Designing a minibinder against a GIY-YIG domain-containing protein

The target, a GIY-YIG domain-containing protein from Pseudomonadota (possibly one domain of it): MFRYVVYKITFPNGKIYVGKDEGAPGHSLRYFGSWDNALVEKDFTKTDLLDLTLRKQILFESDDKLEIRRKESEFIRILQSNDPAIGYNQTHRKRAAKSPLE

The starting design, an 88-residue minibinder: GKNIVIFYLDTSEIEADNQLKFIQLISKYLEELTKGAGEIIITPYSEEMRKAIEKQIEILKKLEGVEVYDTDSVRDAYEEAIKELENQ

Structure prediction before any mutation:
Amino acid sequence: MFRYVVYKITFPNGKIYVGKDEGAPGHSLRYFGSWDNALVEKDFTKTDLLDLTLRKQILFESDDKLEIRRKESEFIRILQSNDPAIGYNQTHRKRAAKSPLE
Amino acid sequence: GKNIVIFYLDTSEIEADNQLKFIQLISKYLEELTKGAGEIIITPYSEEMRKAIEKQIEILKKLEGVEVYDTDSVRDAYEEAIKELENQ
Repeated sequence: MFRYVVYKITFPNGKIYVGKDEGAPGHSLRYFGSWDNALVEKDFTKTDLLDLTLRKQILFESDDKLEIRRKESEFIRILQSNDPAIGYNQTHRKRAAKSPLE
Repeated sequence: GKNIVIFYLDTSEIEADNQLKFIQLISKYLEELTKGAGEIIITPYSEEMRKAIEKQIEILKKLEGVEVYDTDSVRDAYEEAIKELENQ
């Protein structure tokens, strides 16, 4: 069992959050996630928030923190989870998509 | 081993704008139960869904590779997370 993980959270609207767990205090290999609740809550009604099912998938595991940081960045880039139309990641967050003809 | 771990949590007493925070707080107390899983699912539910959820739990508990926990089975973790939420 590896110490550190890169994971993906899927929200009921299909948007995602990519994160890593590098052994912070209280750390587990299965720590759920550190998304920004304010960003997520904008997409849901209060009724939706009362029974919001979340799925967490482990994408990559390693004992090497540098490898974990590289893989997290890689998955954010590949999955485009920092695009507001796709996910909730804030690192280099893209503005709302414009028409591709502009 | 287990491939999927599912938590069905009765969050009827938690206000809507605290639901996501509660999930983030409780997850650290559930750590040991999630070791070795490739997928973790947290399903909060309201009282009106309770009977449907109980039937779902009975079905899923029969499946190989799936571990299911309800609120009562993680009561200590639930109460610690509630304490943390109230101290926010």

The site combined a target strand running from L52 to I58, a loop carrying Y31, F32 and W35, and a helical patch that included V40, E41, K46, L49 and L50. The binder's second strand paired with the target strand through backbone hydrogen bonds, while its first helix lay against the loop and the patch. All structures and binding effects here are model predictions, and experiments might show something different.

Each trial made replacements in the binder and was compared with the parent, the best design up to that point. Residues belong to the binder unless marked as the target's.

Trial 1 was K28I+I40D. In the first helix, K28 had rested on target Y31. On the pairing strand, I40 had packed against target F32 and K56, with a backbone hydrogen bond to the latter. Predicted binding was greatly reduced, and the complex could not be modelled with confidence. Burying a carboxylate beside an aromatic ring is costly, so D40 was the likelier cause, although I28 may have contributed.

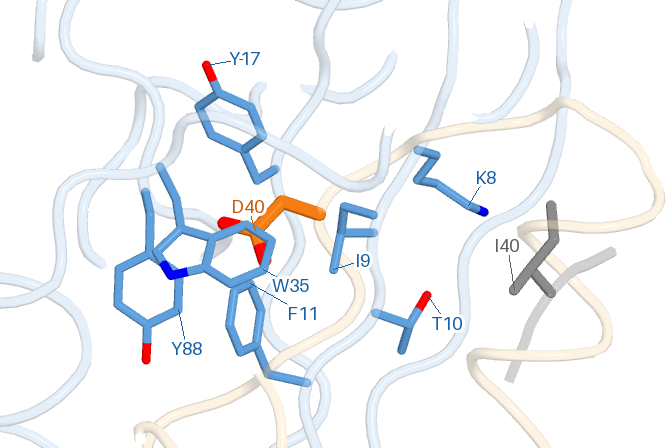
I40D, with the variant laid onto the parent's pose near target F11, Y17 and W35; the old side chain is gray, the new one orange and the target's residues blue. The close-ups each come from a single predicted structure, whose polar contacts are dashed; the description keeps to bonds found in a majority of the models.

Trial 2 made L20N+G36E. L20, in the first helix, had sat among target N37, V40, E41 and L52, while the loop residue G36 grazed target M1. The pair sharply reduced predicted binding and left no reliable pose. Asparagine probably made a poor substitute for leucine in this partly hydrophobic pocket.

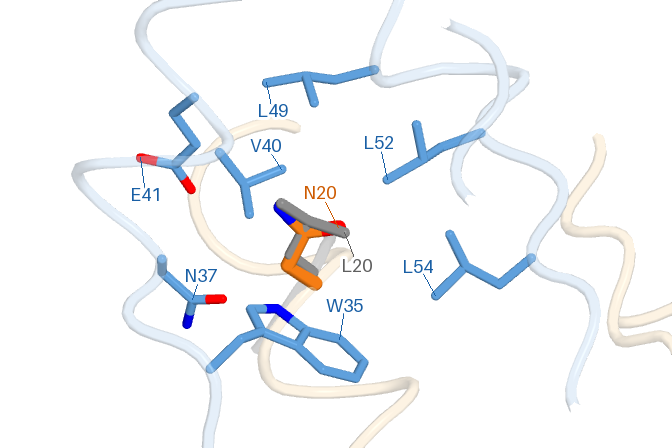
L20N with target N37, V40, E41 and L52.

Trial 3 tested E39P+Y45F, both on the pairing strand. E39 had lain against target R55 and Q57, forming a salt bridge with R55, and Y45 had only brushed target L50 and D51. Predicted binding was reduced. F45 behaved like the tyrosine, but P39 lost the salt bridge, and the backbone bond from G38 to target I58 disappeared. Proline's constrained backbone likely disturbed the pairing.

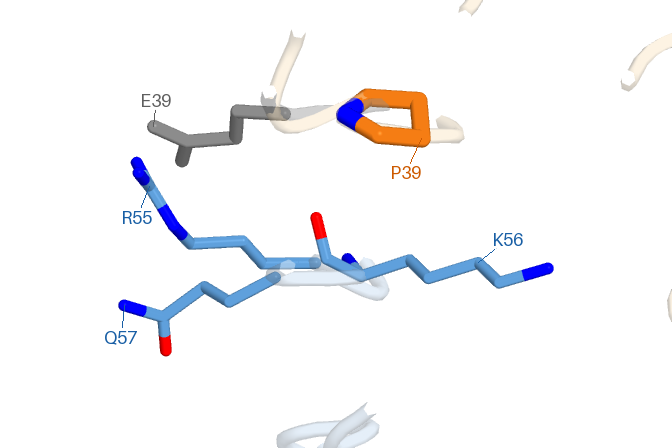
E39P beside target R55, K56 and Q57.

Trial 4 placed K35M+G38I in the loop before that strand. K35 had been in faint contact with target M1, and G38 had bonded to the backbone of target I58. Predicted binding was essentially unchanged. M35 packed on target M1 and I38 kept the backbone bond, suggesting that this loop had room for hydrophobic side chains but little use for them.

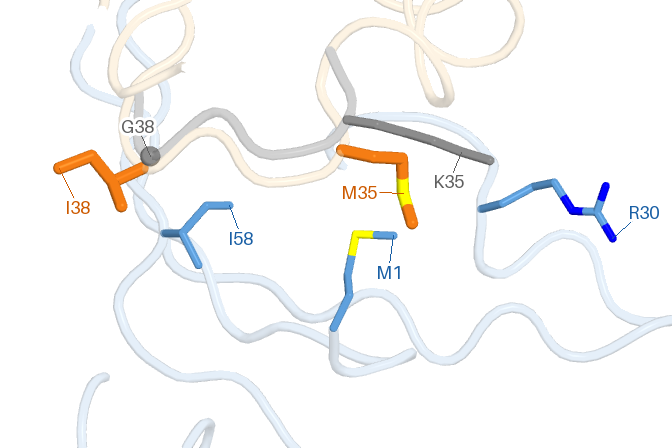
G38I and K35M with target M1, R30 and I58.

Trial 5 was L20S+I40A. L20 had occupied the pocket by target V40 and L52, and I40 had leaned on target F32 and K56. A large reduction in predicted binding followed, with no dependable pose. Shrinking both side chains presumably removed too much hydrophobic surface, though their shares could not be separated.

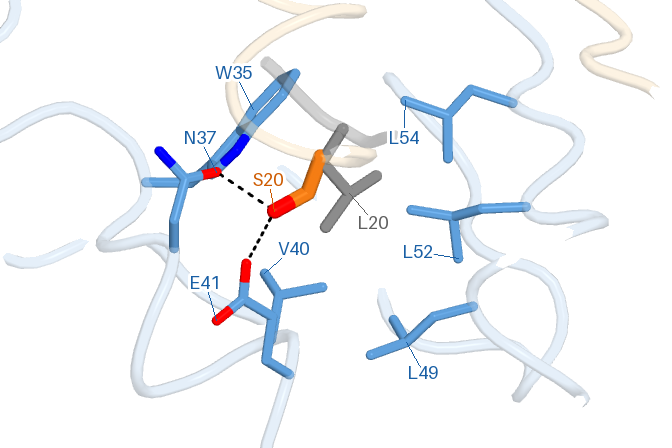
L20S among target W35, V40, L49 and L52.

Trial 6 combined K28R+I42L. K28 had contacted target Y31, while I42, on the strand, had packed on target F32 and bonded to the backbone of target L54. There was no appreciable change in predicted binding. R28 only skimmed target R30 and Y31, and L42 kept the backbone bond but lost the ring contact. Those side-chain contacts seemed dispensable.

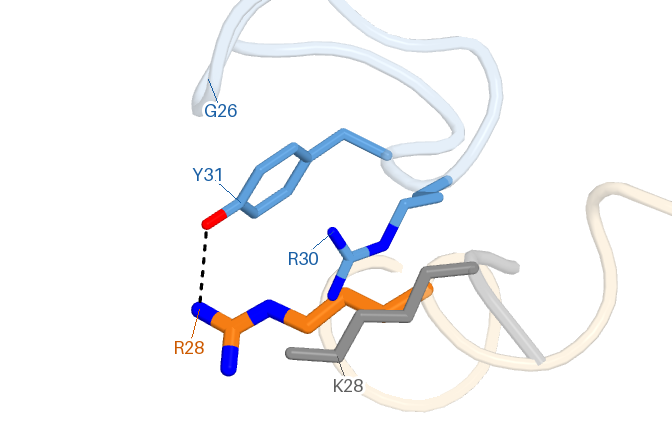
K28R near target G26, R30 and Y31.

Trial 7 introduced A16I+T34W. A16, just before the first helix, had touched target K46 and L50, and T34, at the helix's far end, had no lasting partner. Predicted binding stayed about the same. I16 also reached target L49 and W34 met target F32, so added contact did not necessarily help.

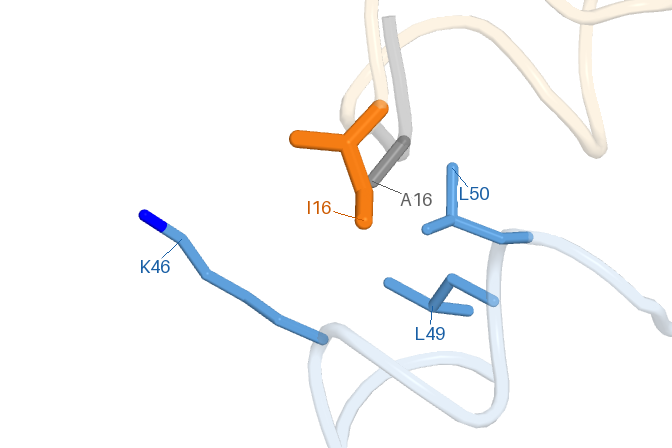
A16I against target K46, L49 and L50.

Trial 8 made I23V+G38K. From the first helix, I23 had packed on target F32 and L54, and G38 had offered only its backbone bond to target I58. Predicted binding improved, and this design became the parent. V23 kept both contacts, K38 added a salt bridge to target E61, and T43 gained a hydrogen bond to target T53. Since isoleucine at 38 had brought no evident benefit, the charge was a plausible reason, but the smaller valine might also have let the helix settle.

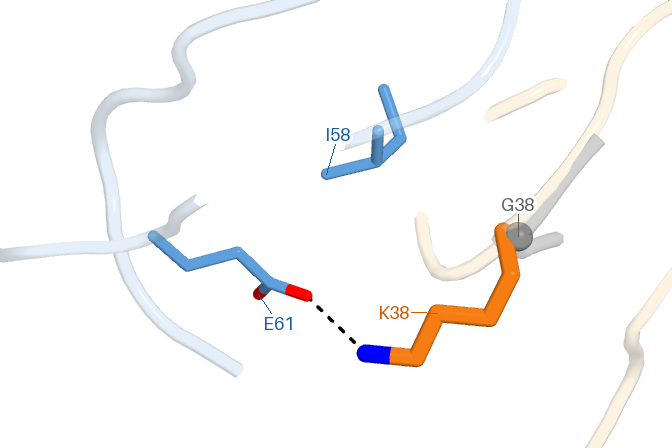
G38K with target I58 and E61.

Trial 9 tested A16N+I40L. A16 had lain against target K46 and L50, and I40 against target F32 and K56. Predicted binding was much reduced. N16 added a hydrogen bond to the backbone of target K46, and L40 retained the isoleucine's partners, but T43 lost its bond to target T53 and S27 left target Y31. Leucine lacks the beta branching that suits strands, and it may have shifted the pairing.

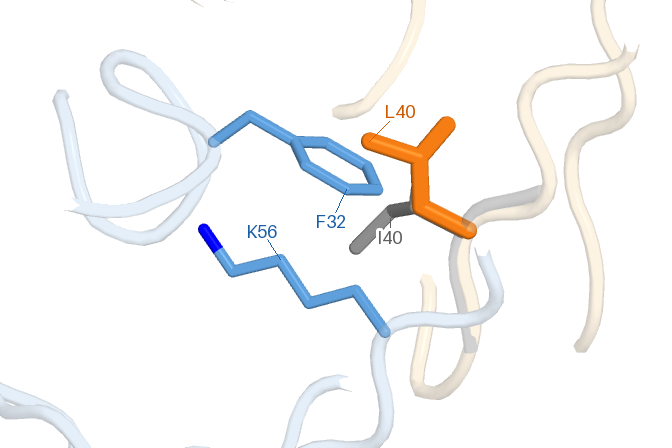
I40L beside target F32 and K56.

Trial 10 was L20F+A37Q. L20 had packed on target V40, E41 and L52, while A37, in the loop, had scarcely reached target I58. These replacements greatly reduced predicted binding. Q37 remained peripheral, and F20 extended to target F11, F44, L49 and L54. Meanwhile A16 and Q19 lost packing on target L50 and L49 respectively, and D17 lost a salt bridge to target K46. The larger ring probably levered its neighbours away.

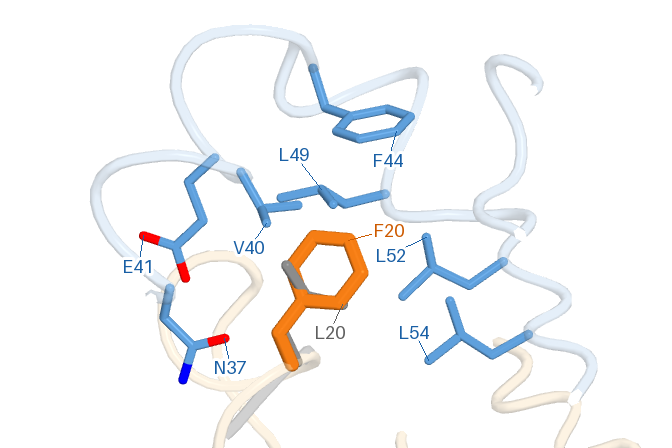
L20F among target V40, E41, F44, L49, L52 and L54.

Trial 11 paired A16E+I40L, again replacing the alanine on target K46 and L50 and the isoleucine on target F32 and K56. The reduction in predicted binding was large. Both new residues kept those partners, yet T43 came off target T53. Recurring losses at T43 pointed to the shared L40, although a polar residue at 16 could have hurt both times.

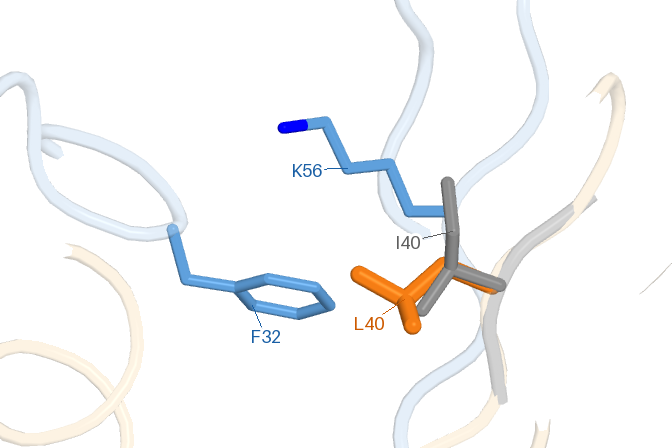
I40L with target F32 and K56.

Trial 12 made T11Y+I14M in the loop before the first helix, where both old residues had lightly touched target L50. Predicted binding was reduced. Y11 formed a hydrogen bond to the backbone of target L52, and M14 had no stable contact. The nearby contacts of A16, D17 and Q19 seen to vanish in trial 10 vanished again, perhaps because the bulky tyrosine displaced this segment.

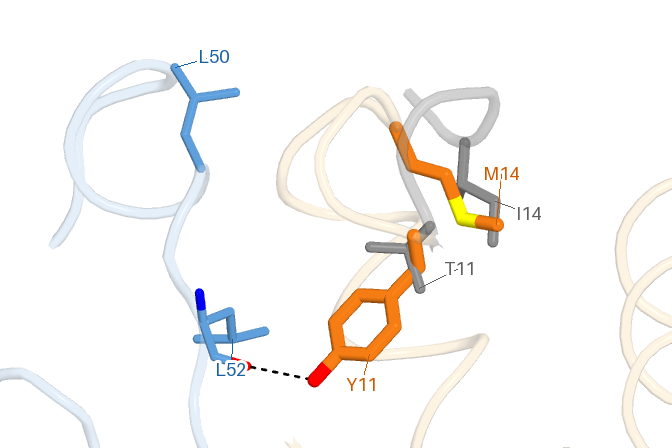
T11Y and I14M near target L50 and L52.

Trial 13 tested S27K+K35S. S27, in the first helix, had nestled against target Y31 and F32 and hydrogen-bonded to the latter's backbone, while K35 had packed on target M1. Predicted binding came out strongly reduced. K27 lost the hydrogen bond and brought its positive charge close to target K56, and S35 no longer held target M1. Repulsion in a spot suited to a small polar residue was the likely problem.

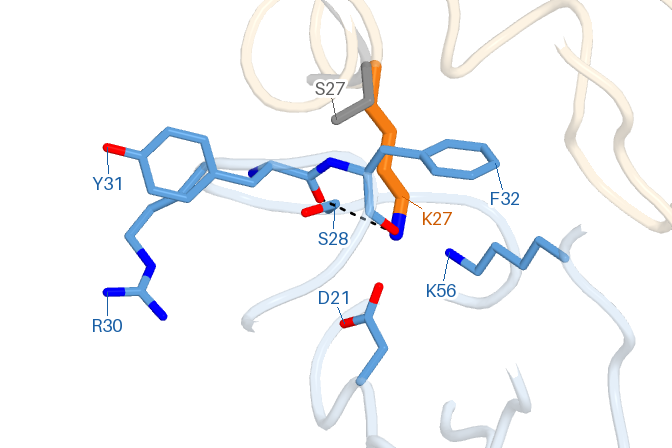
S27K with target Y31, F32 and K56.

Trial 14 introduced L25D+A37P. L25, in the first helix, had no consistent target contact, and A37 had only grazed target I58. Predicted binding was heavily reduced. Neither new residue gained a partner, while K35 left target M1 and T43 left target T53. The replaced residues' own contacts did not explain this; aspartate may have weakened the helix, or proline strained the loop.

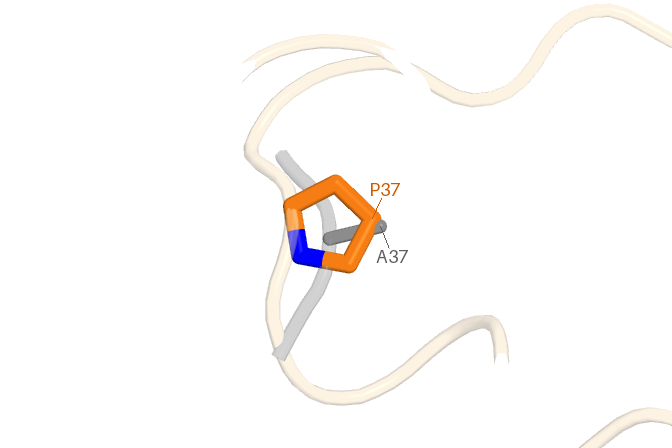
A37P, with no target residue close enough to be drawn.

Trial 15 was I14D+P44V. I14 had brushed target L50, and P44, on the pairing strand, had packed on target D51 and L52. The result was improved predicted binding, and the design was carried forward as the parent. D14 made no steady contact, but V44 formed a backbone hydrogen bond with target L52, and S46 gained hydrogen bonds to target D51. Valine supplies the backbone NH that proline lacks, so extended strand pairing was the probable source of the gain.

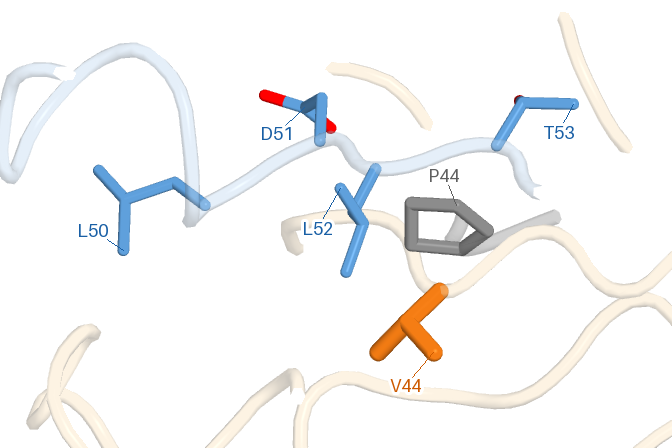
P44V alongside target L50, D51, L52 and T53.

Trial 16 combined D17Q+E84P. The loop residue D17 had been marginally in touch with target E41 and K46, and E84, in the third helix, with target R30. Predicted binding was reduced by a wide margin. Both positions lost contact, as did L20 with target L49 and K28 with target R30. Removing acids near positive target residues could have mattered, as could putting proline into a helix.

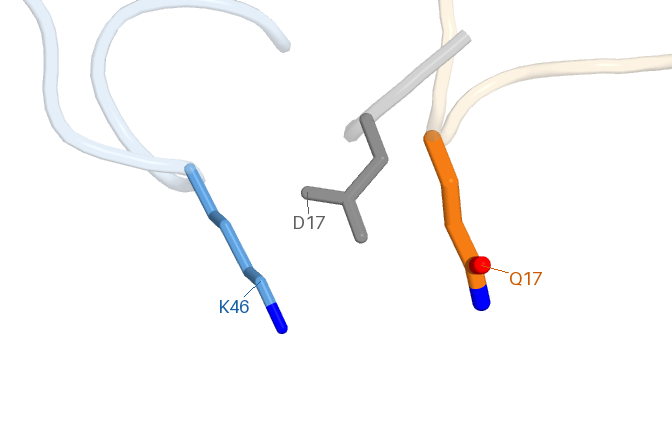
D17Q near target K46.

Trial 17 made Q19K+K21R in the first helix. Q19 had packed on target L49, and K21 had just reached target N37. This reduced predicted binding. R21 stayed marginal, while K19 packed on target L49 and L50 and made a backbone bond with the former. A16 lost target L50 and K28 lost target R30, hinting at a shifted helix, but the contacts gave no clear explanation.

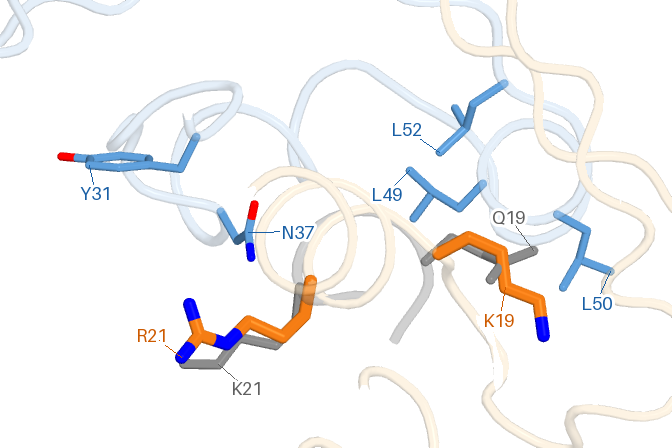
Q19K and K21R with target N37, L49, L50 and L52.

Trial 18 tested T43V+M49K. T43, on the strand, had hydrogen-bonded to target T53, and M49, in the second helix, had barely met target D51. Predicted binding was improved, making this the new parent. V43 packed on target T53, K49 formed a salt bridge with target D51, and L25 came to rest on target Y31. The charge pair and valine's preference for strands could each have helped, and the threonine's hydrogen bond was evidently not essential.

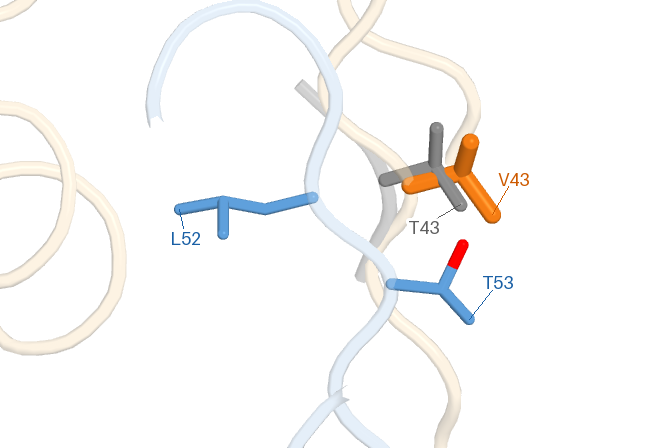
T43V beside target L52 and T53.

That design was the best overall. It carried I14D+I23V+G38K+T43V+P44V+M49K, had a confidently modelled interface, and showed greatly improved predicted binding over the start.

Its sequence: GKNIVIFYLDTSEDEADNQLKFVQLISKYLEELTKGAKEIIIVVYSEEKRKAIEKQIEILKKLEGVEVYDTDSVRDAYEEAIKELENQ

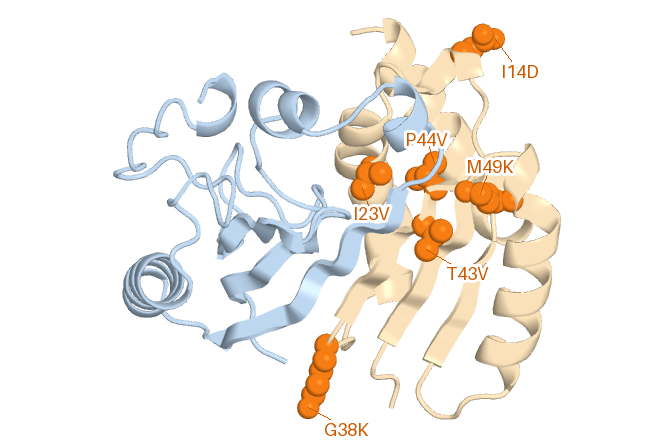
The whole final complex, with the target pale blue, the binder pale orange and the side chains that differ from the start as orange spheres.

Because replacements came in pairs, the lessons for single positions remained inferences. The predictions favored a binder paired with the target strand from L52 to I58, using beta-branched hydrophobic residues at 40, 43 and 44, with isoleucine specifically at 40 and either isoleucine or leucine at 42. In the first helix they favored leucine at 20 for the pocket by target V40, L49 and L52, a modest hydrophobic residue at 23 on target F32, and serine at 27. Q24, never varied, hydrogen-bonded to the target's loop backbone and N37.

Around that core, the predictions favored complementary charges: D17 by target K46, E39 by target R55, K49 by target D51, and perhaps K38, whose bridge to target E61 was not seen in the final model. They argued against polar or oversized residues at 20, a positive charge at 27, and proline in the pairing strand, the loop leading into it or the third helix. Extra bulk at the edges brought no predicted gain.